# An antibody Fv against a cyanobacterial DUF2949 protein

The starting design was an antibody Fv that sat against the C-terminal helix and tail of a DUF2949 domain-containing protein from Cyanophyceae.

Target: MTTQARLIEYLEQDMGLSKHAIAMAVRQAGALPNLLPIALWQYGLITADQLNQILDWLEALQPSQSLI

Starting design: VH: EVKLLESGGGLVKPGGSLKLSCTASGILFQFRDYSWVRQIPEKRLEWVASIDVESNAYYPDSVAGRFTISRDNVRNILYLQMSSLRSEDTALYYCARGTLLAYWGQGTLVTVSS VL: DIVMTQAAFSNPVTLGTSASISCRSTKSLLLSNGTNSLYWYLQKPGQSPQLLIYQGTNRASGVPNRFSSSGSGTDFTLRISRVEAEDVGVYYCAQKLGSSRTFGGGTKLEIK

Co-folded model of the target and the binder:
Amino acid sequence: MTTQARLIEYLEQDMGLSKHAIAMAVRQAGALPNLLPIALWQYGLITADQLNQILDWLEALQPSQSLI
Amino acid sequence: EVKLLESGGGLVKPGGSLKLSCTASGILFQFRDYSWVRQIPEKRLEWVASIDVESNAYYPDSVAGRFTISRDNVRNILYLQMSSLRSEDTALYYCARGTLLAYWGQGTLVTVSS
Amino acid sequence: DIVMTQAAFSNPVTLGTSASISCRSTKSLLLSNGTNSLYWYLQKPGQSPQLLIYQGTNRASGVPNRFSSSGSGTDFTLRISRVEAEDVGVYYCAQKLGSSRTFGGGTKLEIK
Repeated sequence: MTTQARLIEYLEQDMGLSKHAIAMAVRQAGALPNLLPIALWQYGLITADQLNQILDWLEALQPSQSLI
Repeated sequence: EVKLLESGGGLVKPGGSLKLSCTASGILFQFRDYSWVRQIPEKRLEWVASIDVESNAYYPDSVAGRFTISRDNVRNILYLQMSSLRSEDTALYYCARGTLLAYWGQGTLVTVSS
Repeated sequence: DIVMTQAAFSNPVTLGTSASISCRSTKSLLLSNGTNSLYWYLQKPGQSPQLLIYQGTNRASGVPNRFSSSGSGTDFTLRISRVEAEDVGVYYCAQKLGSSRTFGGGTKLEIK
């Protein structure tokens, strides 16, 4: 399962984002998992606090990876 | 990879002041929470400050009014301004990233002694 | 204030056997979404703390599945199966129910 697929599952199941909101952000972000949370924030679909929580989760999945 | 590096520790007399810095790698600095956590040698960890993405600051009662956390989102630097220092503030001070505290620096030692 | 309580030392264990480390909180850490706001950190000798377990039972990346956390509310246990020499260090539990955090006093894992 790709990192982006795991991220999408987390966004739906744990963060409670709608499938529609995620689909909008995926069209903008493409396949890069770090871009999806930023796109959600840019569209106003999540707050800056929610962005930080999503990035926390992504870092815990890949603790040695930069989230640039 | 995420790298956090603390600096600015040293020896200071009671009642004195010291400003700690933590440099952080990466371009997402402005979107992350940061914290300072201190450790008395070979003893417990104690949270001393946090700053959120909206720059709201939070402190325990033990340091409230004496410590100020701040951030420079352009240079990716986290600060801890400490004043009215006491001997019980002697500790290794770590900066840490995120609400999970998944990344920690190596710490900078602050010694408050007459 | 939420106090997190740990014994200072584990019972000494033989390499390859299991160890358990207890943590108690003065207030329930159970959130409305069914997870606990409980964290475990390991500090190996001479190193900074590192995240092992977040938000109740989730292992951080790179943490072997021989580490597991159980419990809910106020009583929690970190279990380490098949203890290895590299597991030596001090284990801290922690809570974050709001803007504040509290750490337990740490439990030193001892090997026979």

Binder residues are marked HC (heavy chain) or LC (light chain), and unmarked residues belong to the target. Numbering runs sequentially along each chain. All structures and binding outcomes were computed, not measured.

HC CDR1 lay across Trp41, Leu51, Asn52 and Leu55, reaching the tail at Ile68. Both it and HC CDR3 met the acidic pair Asp56 and Glu59, while the LC touched Ala60, Leu61 and Pro63.

## The helix face and its edges

The first design carried HC p.Phe31Arg/p.Leu100Val. HC Phe31 had rested on Trp41 and Leu51, and HC Leu100 on Asp56. For predicted binding, this was a step back from the start, and no reliable pose emerged. A charge probably suited that hydrophobic patch poorly, though the valine may have contributed.

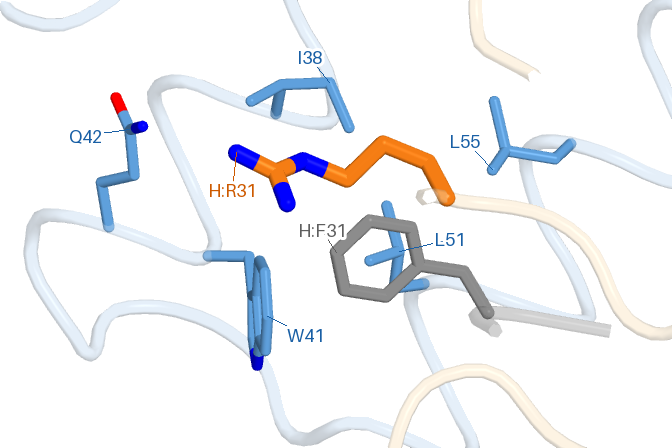
HC p.Phe31Arg near Trp41, Leu51 and Leu55, with the old side chain gray, the new one orange and target residues blue. Each close-up shows one of several predicted models, with close polar atoms joined by dashes; the text counts only contacts that most of the models share.

Next came HC p.Asp33Lys/p.Leu100Tyr. HC Asp33 had hydrogen-bonded to Asn52, and HC Leu100 lay against Asp56. The modelled verdict was stabilizing, and this became the working design. The lysine packed against Asn52 and bonded to it through the backbone, while the tyrosine spanned Asp56 and Ala60. Either swapping an acid for a base near an acidic helix or covering more surface could have helped.

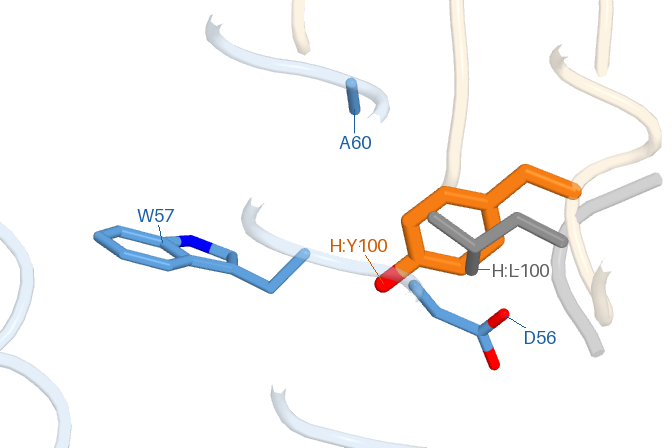
HC p.Leu100Tyr beside Asp56, Trp57 and Ala60.

LC p.Tyr54His replaced a framework residue touching Ala60. Predicted affinity roughly matched the working design, so tyrosine stayed. Histidine kept the contact, apparently an adequate substitute ring.

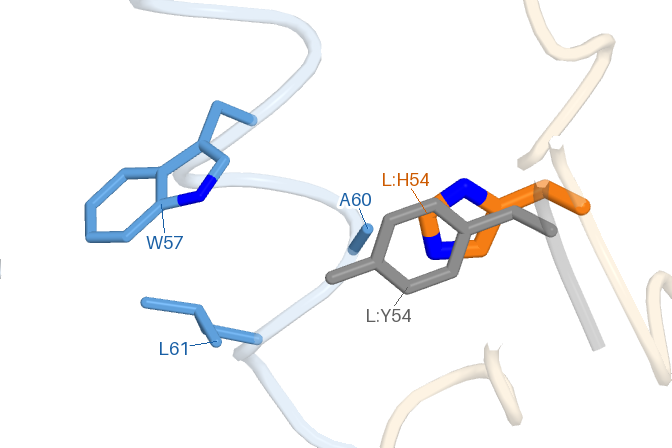
LC p.Tyr54His near Ala60 and Leu61.

## Around Asp56 and Glu59

HC p.Arg32Tyr/p.Thr99His altered two polar residues. HC Arg32 had salt-bridged Asp56 and Glu59, hydrogen-bonded to Asn52 and leaned on Leu55, while HC Thr99 hydrogen-bonded to Asp56. Computed binding took a large step backward, and the pose became uncertain. Disrupting that network was the likely cause, though the two changes could not be separated.

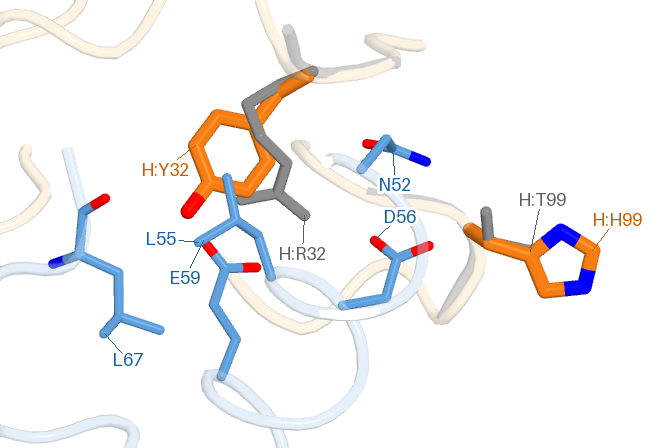
HC p.Arg32Tyr/p.Thr99His laid onto the earlier pose, near Asn52, Asp56 and Glu59.

HC p.Arg32Ala/p.Tyr103Gly removed the same arginine and a ring that lay against Glu59. The pair was predicted to be strongly destabilizing, with no dependable placement. Alanine offered the acids no charge, and glycine may also have loosened the loop.

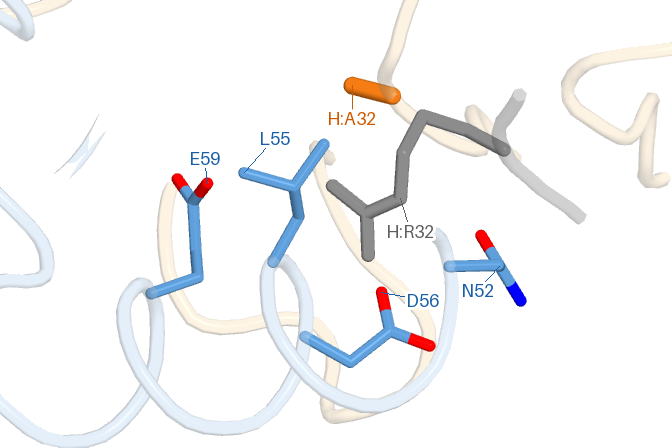
HC p.Arg32Ala facing Asn52, Leu55, Asp56 and Glu59.

HC p.Arg97Phe replaced the other salt-bridge partner of Glu59. Expected affinity fell far below the working design, and the Fv found no convincing pose. Since this change came alone, it pointed directly to the arginine, probably because phenylalanine could not pair with a carboxylate.

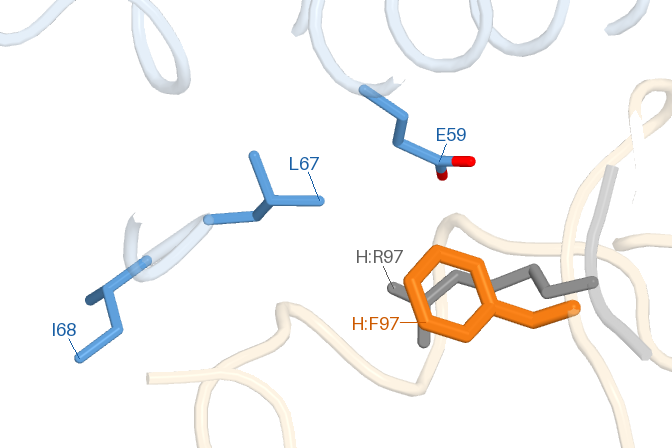
HC p.Arg97Phe near Glu59, Leu67 and Ile68.

HC p.Lys33Pro/p.Tyr100Leu revisited the lysine on Asn52 and the tyrosine on Asp56 and Ala60. This was neither a gain nor a loss in predicted binding, and was not kept. Proline only grazed Asn52, and leucine reached just Asp56. HC Leu28 traded Leu55 for Asn34, HC Phe31 lost Leu51, and HC Arg32 settled against Asp56. Neither lysine nor tyrosine seemed indispensable, so the earlier gain may have come from removing HC Asp33.

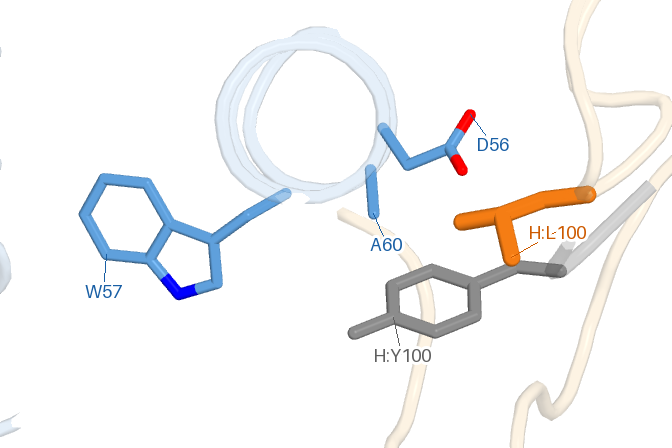
HC p.Tyr100Leu beside Asp56 and Ala60.

HC p.Tyr103Ser shortened the residue resting on Glu59. The computed effect was neutral, leaving the working design unchanged. Serine hydrogen-bonded to Glu59, perhaps making up for the lost packing. This suggested that losing the ring had not driven the earlier alanine and glycine result.

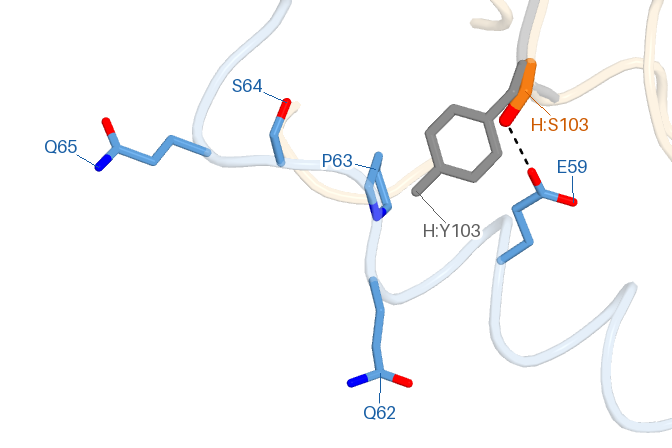
HC p.Tyr103Ser near Glu59, Gln62 and Pro63.

HC p.Ala102Ile enlarged a side chain that had only brushed Glu59. Predicted affinity increased, and the change was carried forward. Isoleucine packed against Glu59 and Ala60, plausibly filling spare room. HC Arg32 also gained packing on Asp56 and a hydrogen bond to the Asn52 backbone.

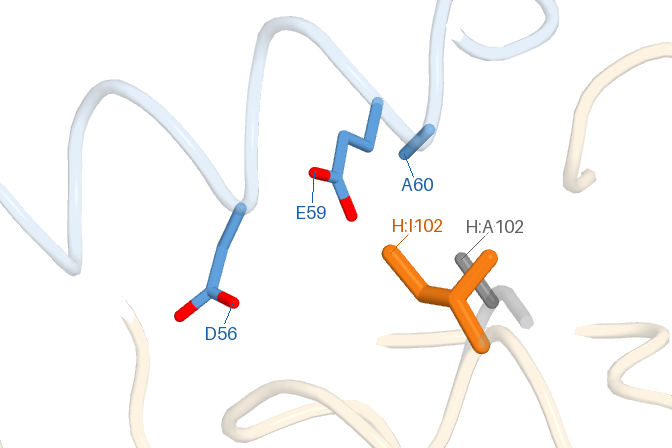
HC p.Ala102Ile beside Asp56, Glu59 and Ala60.

HC p.Arg32Trp/p.Tyr100Leu replaced the arginine linking Asn52, Leu55 and both acids, plus the tyrosine over Asp56 and Ala60. Modelled binding stepped backward. Tryptophan lay on Leu55 and Glu59, and leucine on Asp56. The pose shifted, bringing HC Val53 onto Trp41 and Leu51 as HC Phe31 left Leu51. Because the leucine had been tolerated before, the missing salt bridges and hydrogen bonds were the likelier cause.

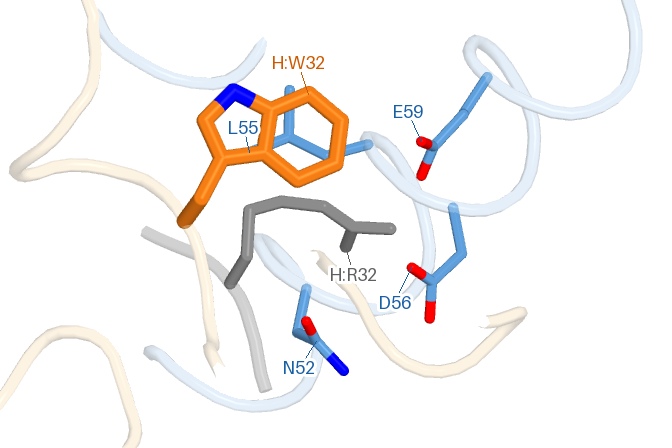
HC p.Arg32Trp against Asn52, Leu55, Asp56 and Glu59.

## The helix end and the flanking loops

LC p.Tyr54Val returned to the ring touching Ala60. The prediction was stabilizing, and valine joined the working design. It contacted Leu61 instead, while LC Ser61 lost a contact with Gln62. A compact aliphatic side chain may have fitted beside Leu61 better than either ring.

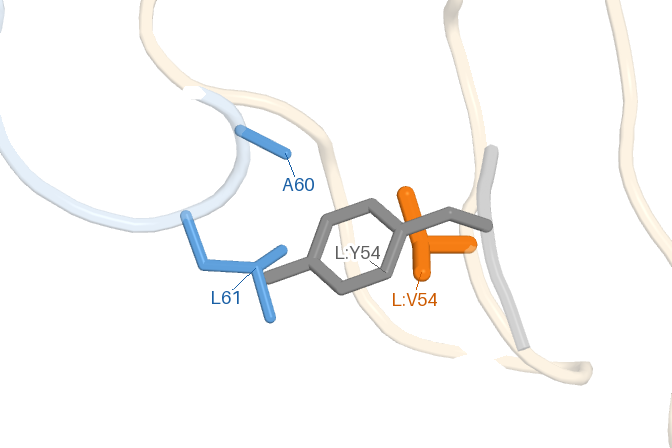
LC p.Tyr54Val beside Ala60 and Leu61.

HC p.Arg32Asp/LC p.Ala60Gly reversed the charge facing Asp56 and Glu59 and trimmed an LC residue that grazed the target's Ala60 and Leu61. Computed affinity dropped sharply, with no trustworthy pose. Repulsion between acids seemed the likeliest reason, although the glycine was never tried alone.

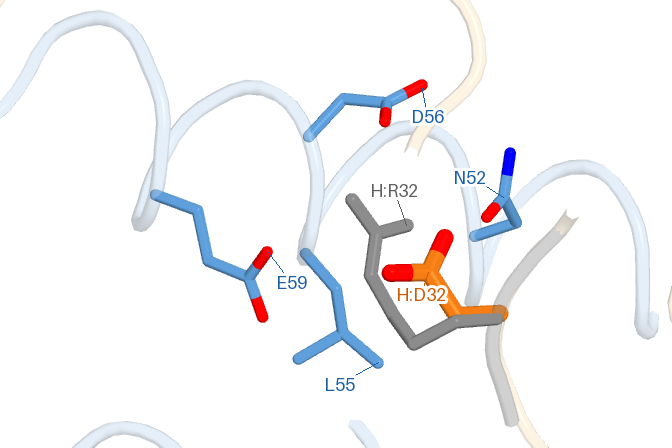
HC p.Arg32Asp laid onto the earlier pose, facing Asn52, Asp56 and Glu59.

In HC p.Ile27Leu/p.Glu54Leu, the old isoleucine had touched Leu67 and Ile68, and the glutamate Ala48. Predicted binding fell far behind the working design. HC Leu27 kept only Ile68, and HC Leu54 stayed on Ala48. HC Arg32 lost its hydrogen bonds to Asn52, and HC Ile102 left Ala60. Those indirect losses may have mattered, but the contacts did not reveal which change caused them.

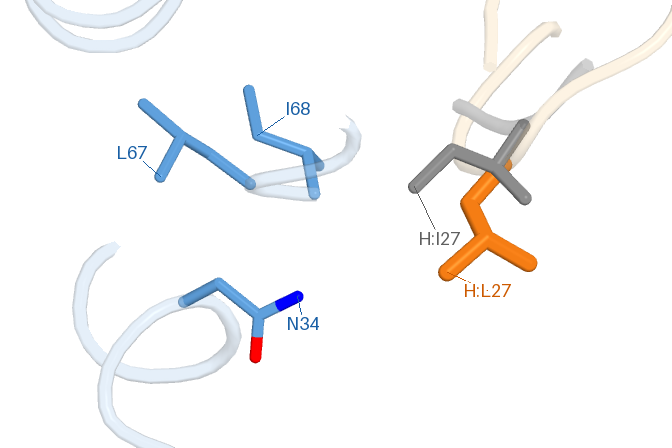
HC p.Ile27Leu near Asn34, Leu67 and Ile68.

HC p.Val53Pro/LC p.Ala60Ser changed a valine resting on Ala48 and the LC alanine skimming the target's Ala60 and Leu61. The modelled verdict was neutral, and neither was kept. Proline made no lasting contact, while serine hydrogen-bonded to the backbone of the target's Ala60. HC Arg32 gained packing on Glu59, and HC Lys33 lost its backbone bond to Asn52. Gains and losses may have cancelled.

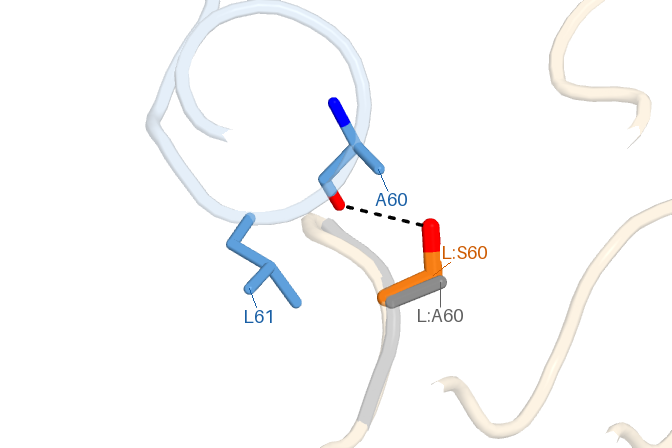
LC p.Ala60Ser near the target's Ala60 and Leu61.

HC p.Ile27Gln/p.Leu101Gly replaced the isoleucine on Leu67 and Ile68 and a leucine with no consistent target contact. Expected affinity rose, making this the working design. Neither new residue held a contact with the target, so contacts did not explain the gain. Altered loop shape was one possibility.

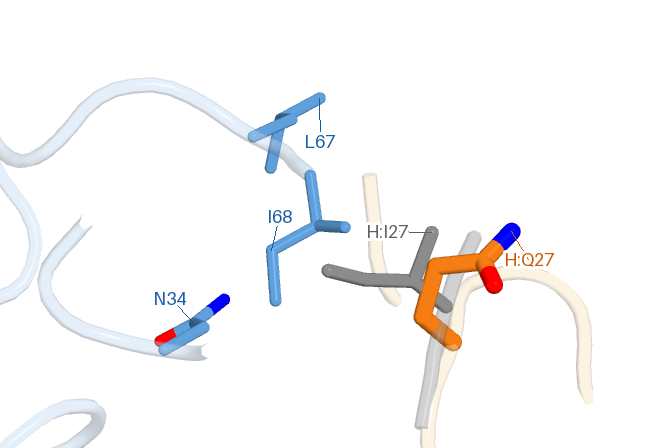
HC p.Ile27Gln near Asn34, Leu67 and Ile68.

HC p.Leu28Ala/p.Arg32Tyr changed two residues lying on Leu55, the arginine also bonding to Asn52, Asp56 and Glu59. This was a large step backward in predicted binding, without a credible pose. Lost charge pairing fitted every replacement of HC Arg32, though reduced packing on Leu55 could have added to it.

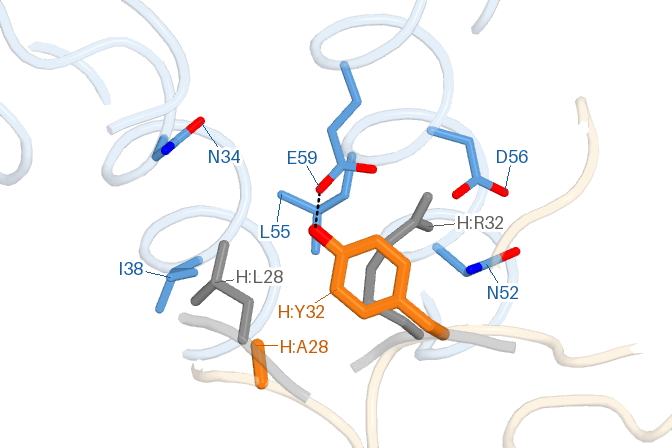
HC p.Leu28Ala/p.Arg32Tyr near Asn52, Leu55, Asp56 and Glu59.

## The whole interface

The best design carried HC p.Ile27Gln/p.Asp33Lys/p.Leu100Tyr/p.Leu101Gly/p.Ala102Ile and LC p.Tyr54Val. It was predicted to bind far better than the start, with moderate confidence in its interface.

Final design: VH: EVKLLESGGGLVKPGGSLKLSCTASGQLFQFRKYSWVRQIPEKRLEWVASIDVESNAYYPDSVAGRFTISRDNVRNILYLQMSSLRSEDTALYYCARGTYGIYWGQGTLVTVSS VL: DIVMTQAAFSNPVTLGTSASISCRSTKSLLLSNGTNSLYWYLQKPGQSPQLLIVQGTNRASGVPNRFSSSGSGTDFTLRISRVEAEDVGVYYCAQKLGSSRTFGGGTKLEIK

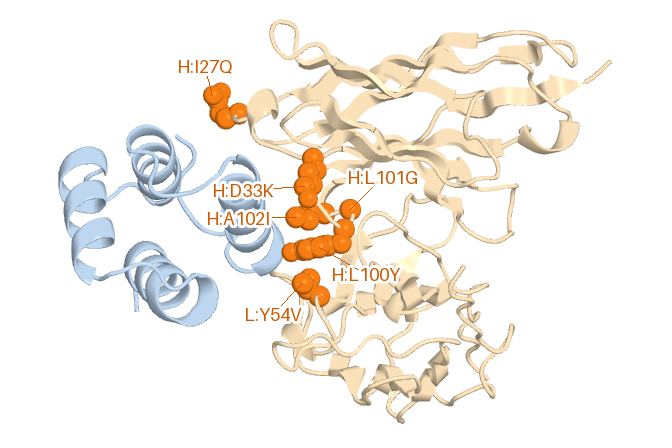
The final complex, with the target pale blue, the binder pale orange and side chains differing from the start as orange spheres.

The predictions favored arginines at HC positions 32 and 97 facing Asp56 and Glu59, supported by hydrogen bonds from HC Thr99 to Asn52 and Asp56. The evidence for HC Arg97 came from a single change, whereas HC Arg32 was only ever replaced alongside another residue.

Around that core, they favored hydrophobic cover: HC Phe31 on Trp41 and Leu51, HC Leu28 on Leu55, HC Ile102 on Glu59 and Ala60, and LC Val54 on Leu61. HC positions 33, 53, 100 and 103 allowed some variety, and gripping Leu67 and Ile68 appeared unnecessary. The things to avoid were losing either arginine, placing acids beside the acidic helix and, more tentatively, putting a charge against Trp41 and Leu51.